Designing a minibinder for an SgcJ/EcaC family oxidoreductase

The target is an SgcJ/EcaC family oxidoreductase from Alphaproteobacteria.

Target sequence: MSAQEDIAKANAEFGAAFAAGNAEGVANCYTENGWFMVPGAPTLKGREAITAGFQGLMDSGITAAALKTDELEDLGDTAIETGEYILYAGDDIADQGRFMVNWKNIYGKWYLHRDIINSTVAAAE

Starting binder: LSKEELEAVLAVMEVILPRMKRRARRLNPNVETDGSEAARRARRLFRRAESAIERVREEIAAS

Predicted starting complex, target first:
């Protein structure tokens, strides 16, 4: 199975965990020392902090994340994905933008290692 | 979680809420006062998010 197919499956697993309200499941898609980087906030580092971050978003009413891959560069045991995301609160869009993810393959499974998003929604003034 | 980690979580939540409000106001400039069902649902979402933020602030204060 190609890295593109495997990473599409990993992104589907991420989305399913999010839709189930399973913050720990979302964080387990990252490497043990993974980073989640949101503009305007310090980096969330490691699965415990990432779990708390996604739990906080879910507690705030965010119900789903839709991800679309625009490009994947397969570099062997690492890959660079660029894409677009939408965060939903029920049927409403709460946030949207672009992302870049550095993926790592660990024992045949792909994990998000460094995940940075760039919201295209203007911050409140 | 350490206090610093909780503060990072809080910051993430505080980035998202204004974006939710800005988008809602663009769709309905009267969302804060409108009596429609859609506007009332939006305000319930804002209060849910505000309550979640406050709970994290309380956890930080207790740490």

Every structure and binding outcome here comes from computation rather than experiment.

Round 1. We begin with V12→F/A52→N. In the starting design, our first template, binder V12 in helix 1 touches target V38, L44 and L57, and binder A52 in helix 2 touches target D59. The pair seems to hurt predicted binding badly, so the template stays. F12 additionally reaches target F36 and G53, while N52 hydrogen-bonds to target S60 and the D59 backbone. The ring may crowd its hydrophobic patch, but either replacement could be responsible.

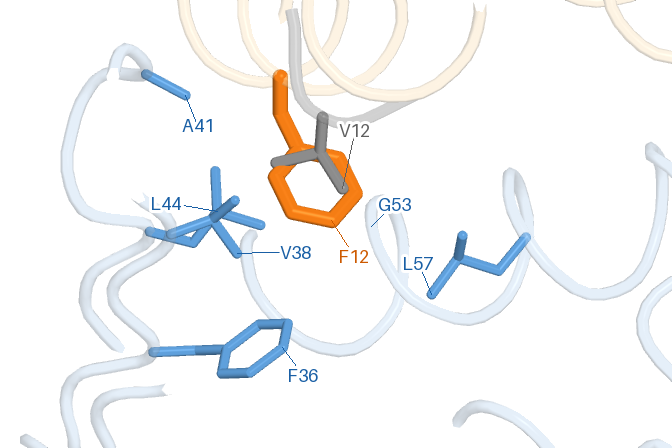
V12→F beside target F36, V38, L44, G53 and L57, with the old side chain gray, the new one orange and target residues blue. In every panel, a dashed line is a polar contact in that particular model; the discussion ignores those that don't recur across predictions.

Round 2. R48→E changes a helix 2 arginine that hydrogen-bonds to the backbone of target M58 and D59 and lies against S60 and G61. It seems from the model that this variant binds less strongly than the template, and it is dropped. The glutamate only grazes target D59. A negative side chain cannot donate those hydrogen bonds and is probably repelled by the aspartate.

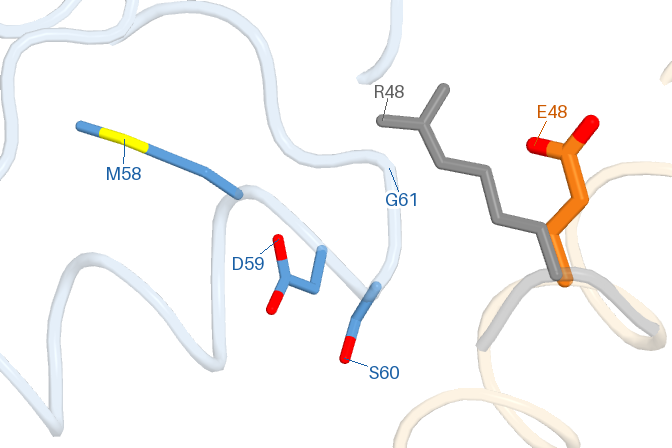
R48→E beside target M58, D59, S60 and G61.

Round 3. V9→I/A49→T alters binder V9, resting on target A52 and G53, and binder A49, resting on target S60. Once both are in the sequence, affinity is expected to be far lower, and neither is kept. The binder cannot be placed reliably on the target, so no contacts are available to explain the loss.

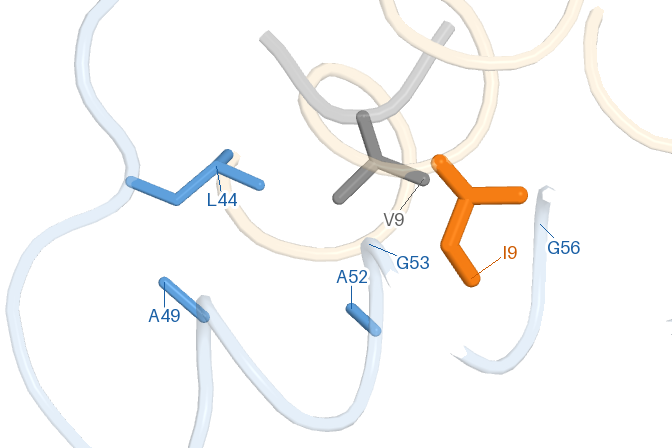
V9→I with target L44, A49, A52, G53 and G56.

Round 4. L45→F/R55→H changes helix 2, where L45 touches target G61 and A89 and R55 brushes target D59. The pair seems to hurt modelled binding and is discarded. F45 keeps the same partners, H55 has no lasting contact, and binder V15 gains target V38. These small shifts do not explain the decline.

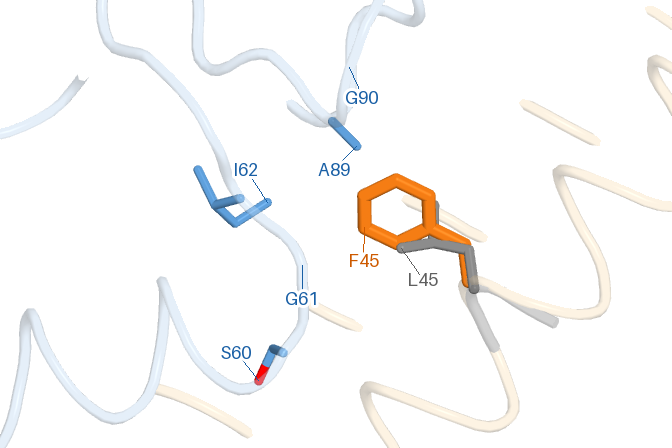
L45→F near target G61, I62 and A89.

Round 5. A8→K lengthens a helix 1 residue lying against target P42. It seems that predicted binding is about as strong as the template's, so alanine stays. K8 still touches P42, while binder I16 loses target D95. The flexible lysine can probably direct its charge toward solvent.

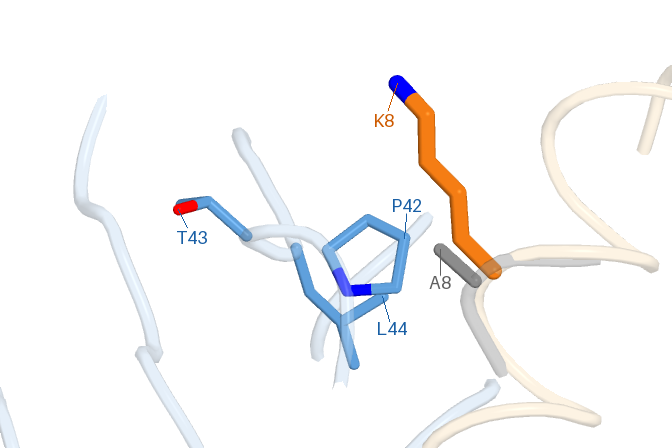
A8→K beside target P42, T43 and L44.

Round 6. A8→V replaces the same alanine on target P42. With valine in the sequence, computed affinity is much lower, and the template stands. V8 touches target P42 and L44, and binder R19 and R22 gain target A123 and A124, respectively. Since lysine is tolerated, the likely problem is branching next to the backbone, which is awkward in a helix and in tight spaces.

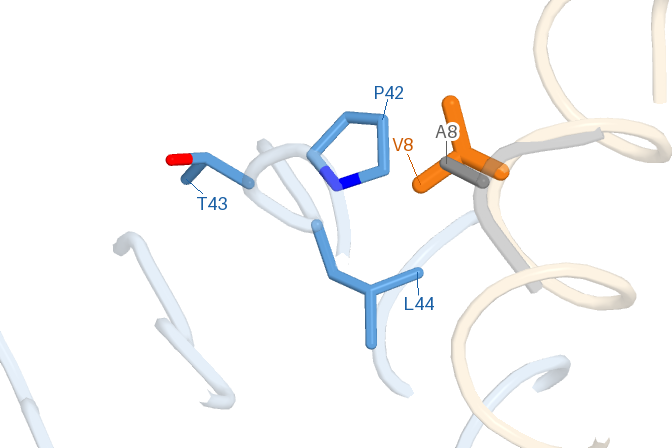
A8→V beside target P42, T43 and L44.

Round 7. A11→G removes a helix 1 methyl group that touches target A41. The replacement seems to help predicted binding and enters the template. G11 only skims target A41 and P42. Glycine usually costs helix stability, but here it may let the helix settle more comfortably against this target loop.

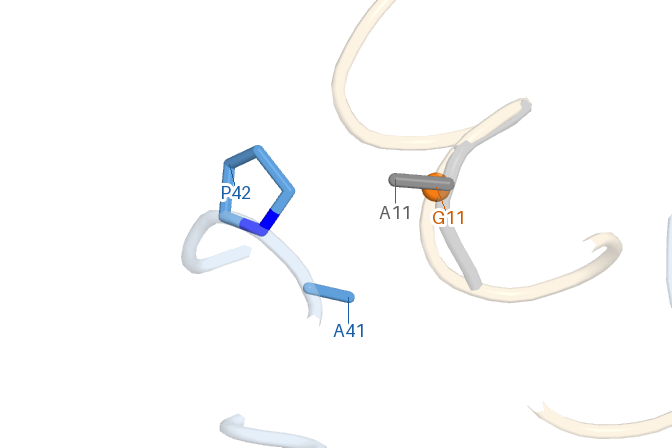
A11→G opposite target A41 and P42.

Round 8. V12→A shortens the side chain that meets target V38, L44 and L57. In the model, this variant seems to bind less strongly than the template, so valine is retained. A12 scarcely reaches those residues, and among other shifts binder R23 loses a hydrogen bond to the target I93 backbone. Alanine probably leaves the hydrophobic patch underfilled.

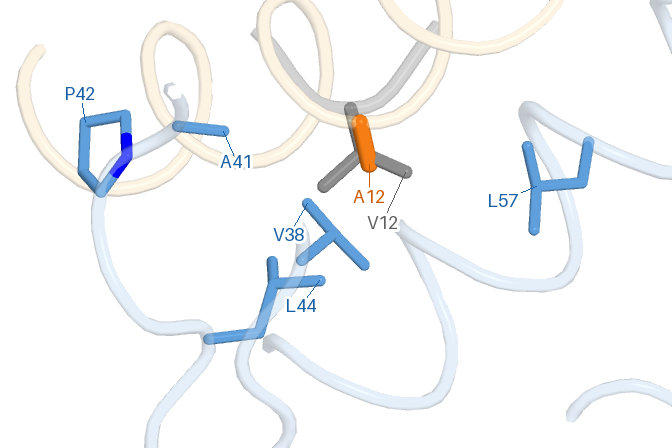
V12→A among target V38, A41, L44 and L57.

Round 9. M13→S replaces the helix 1 methionine lying over target G56. Once serine is present, expected affinity is lower, and methionine stays. S13 makes only glancing contact with target G56 and S60, although binder R19 gains a hydrogen bond to target S119. Glycine leaves an open spot on the target helix, which a long nonpolar side chain presumably covers better.

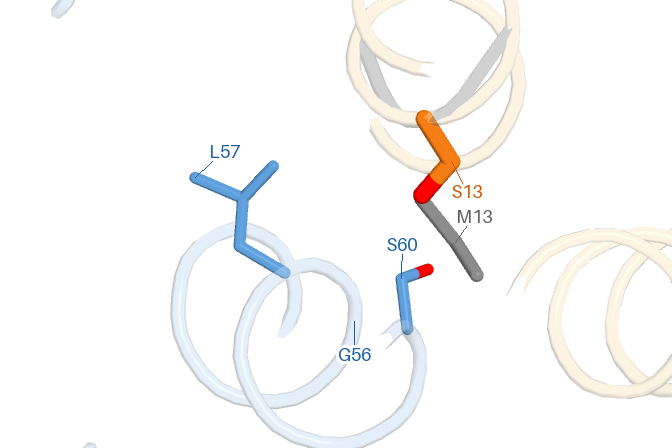
M13→S beside target G56, L57 and S60.

Round 10. V12→I/R48→H changes the valine on target V38, L44 and L57 and the arginine on target M58 through G61. The pair seems to hurt computed binding severely and is rejected. I12 adds target F36, while H48 keeps target S60 and the D59 backbone bond but loses M58 and G61. Crowding at position 12 or weaker charge and reach at 48 could each contribute.

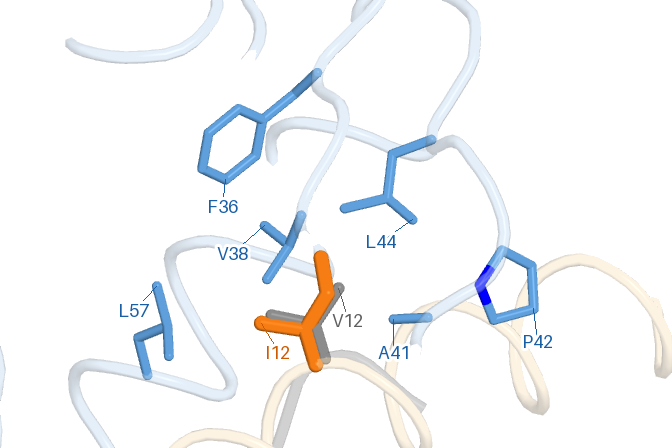
V12→I among target F36, V38, L44 and L57.

Round 11. E5→I replaces a helix 1 glutamate that sits near another negative residue, target E48. It seems from the prediction that this variant binds more strongly, and it becomes the template. I5 nestles against target E48 and A49. The likely benefit is twofold: a repulsion disappears and nonpolar contact takes its place.

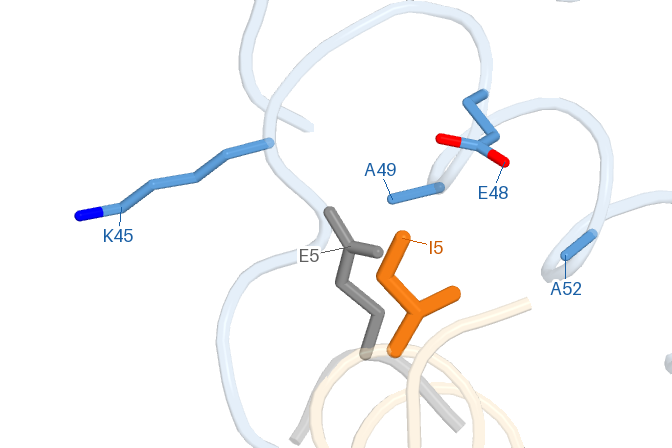
E5→I near target K45, E48, A49 and A52.

Round 12. R19→L/A49→S alters binder R19, which now forms a salt bridge with target D95 and touches S119, and binder A49, on target S60. Once both are in place, predicted affinity is higher, and both are carried forward. L19 meets target S119, V121 and A122, and binder S49 still touches S60. Binder R22 gains target V121 and a salt bridge with E125. Better packing along the target's C-terminal stretch may outweigh the lost salt bridge, though neither replacement is tested alone.

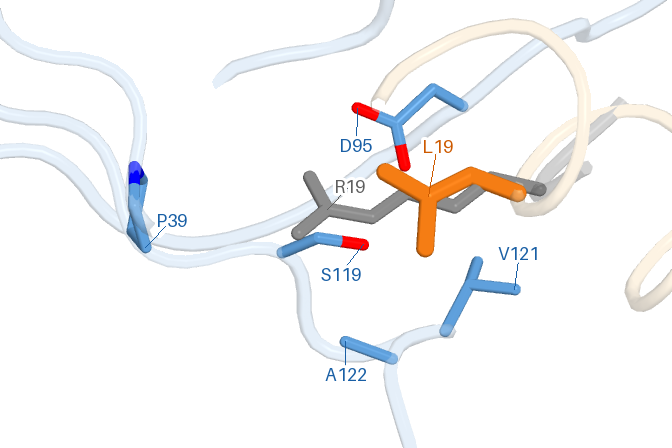
R19→L near target D95, S119, V121 and A122.

Round 13. V9→I/R22→I changes the valine on target A52 and G53 and the arginine on target V121 and E125. The pair seems to hurt predicted binding greatly, so the template is unchanged. I9 keeps valine's partners, I22 holds V121 but loses E125, and binder L19 loses target A122. The missing salt bridge, extra bulk at position 9, or both may be responsible.

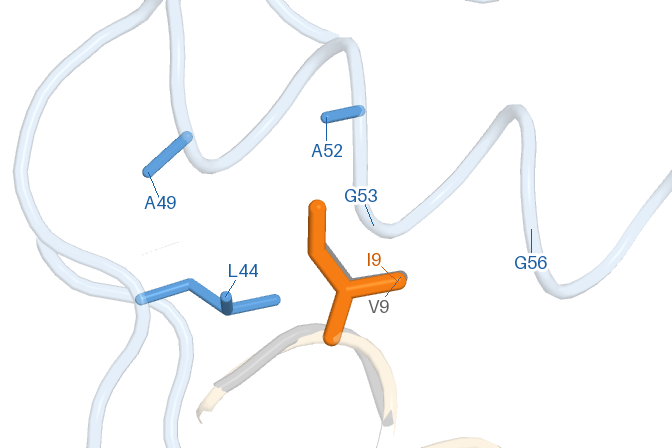
V9→I with target L44, A49, A52, G53 and G56.

Round 14. I5→V trims the isoleucine touching target E48 and A49. The modelled variant seems to bind about as strongly as the template, which keeps isoleucine. V5 touches only target A49. This suggests that removing the negative charge at binder position 5 matters more than contact with target E48.

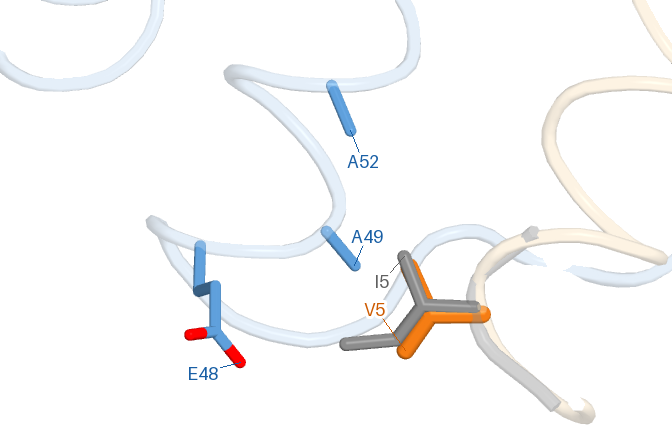
I5→V beside target E48, A49 and A52.

Round 15. V9→F/S49→T enlarges the valine on target A52 and G53 and the serine on target S60. With both in the sequence, expected affinity is far lower, and neither is adopted. F9 meets target A52, Q55, G56 and D59, and T49 hydrogen-bonds to the target S60 backbone. However, binder L1 loses target E48 and A52, and binder A8 loses target P42. The added bulk may lever the binder's N-terminal end away.

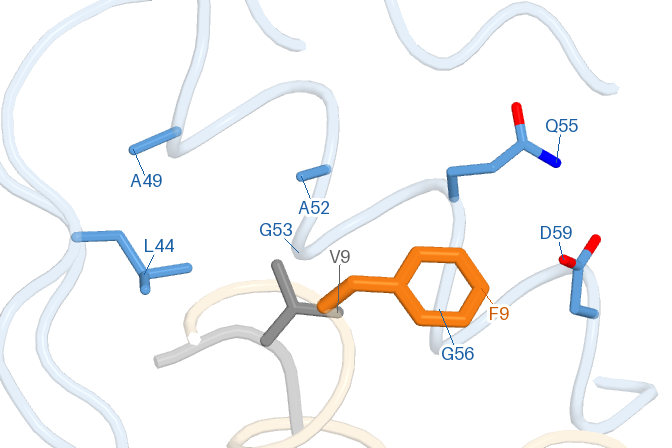
V9→F near target A52, G53, Q55, G56 and D59.

Round 16. E7→I/L19→P changes helix 1, where E7 brushes target P42 and L19 touches target S119, V121 and A122. The pair seems very damaging to predicted binding and is dropped. I7 finds no stable partner, P19 only grazes target A94 and V121, and binder R22 and R23 both lose V121. Proline lacks a backbone hydrogen-bond donor and plausibly distorts the helix, although its effect is not isolated.

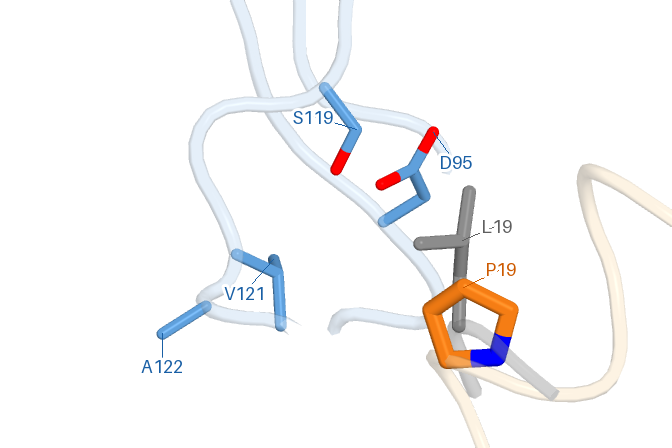
L19→P near target D95, S119, V121 and A122.

Round 17. R48→K replaces the arginine that bonds to the target M58 and D59 backbone and touches S60 and G61. It seems that computed binding roughly matches the template's, so arginine remains. K48 retains S60 and G61 without the hydrogen bonds. Set beside the glutamate result, this suggests that a long, positive side chain matters more than those particular bonds.

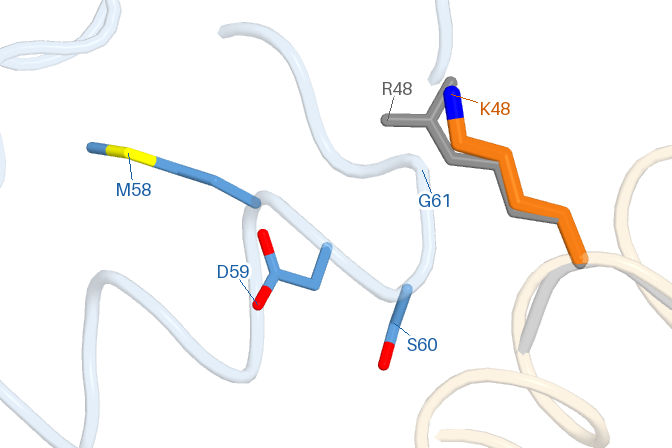
R48→K beside target M58, D59, S60 and G61.

The best design carries E5→I/A11→G/R19→L/A49→S. It is predicted to bind far better than the starting design, with a confidently modelled interface.

Final binder: LSKEILEAVLGVMEVILPLMKRRARRLNPNVETDGSEAARRARRLFRRSESAIERVREEIAAS

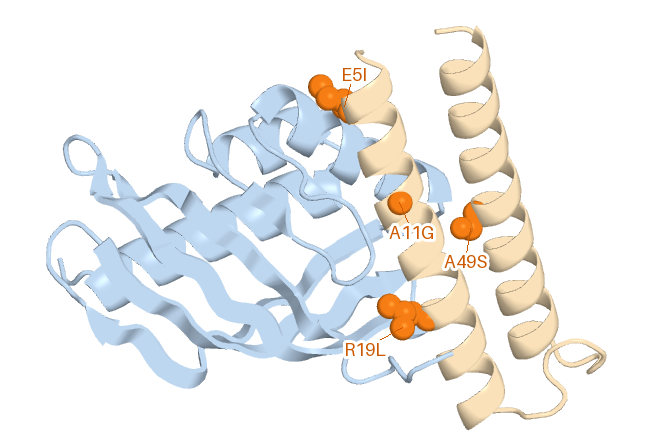
The final complex, with the target pale blue, the binder pale orange and side chains that differ from the start as orange spheres.

The predictions favor a binder whose first helix presents a closely fitted, mostly nonpolar face. Binder position 5 suits isoleucine or valine rather than an acid near target E48. Position 8 accepts alanine or lysine but not valine, and position 11 prefers glycine to alanine opposite target A41. Valine fares best at position 12, on target V38, L44 and L57, and methionine outperforms serine at 13, over target G56. Farther along, the favored design sets binder L19 and R22 against target V121, with R22 also pairing with target E125, though this evidence comes from paired replacements.

On helix 2, the predictions favor arginine or lysine over glutamate at position 48, near target M58 through G61, with a small residue at 49. Every variant with a residue larger than valine at binder position 9 or 12, threonine at 49 or proline at 19 is predicted to bind much more weakly. Each carries a second replacement, so the blame is uncertain, but these are sensible choices to avoid, even when they add contacts.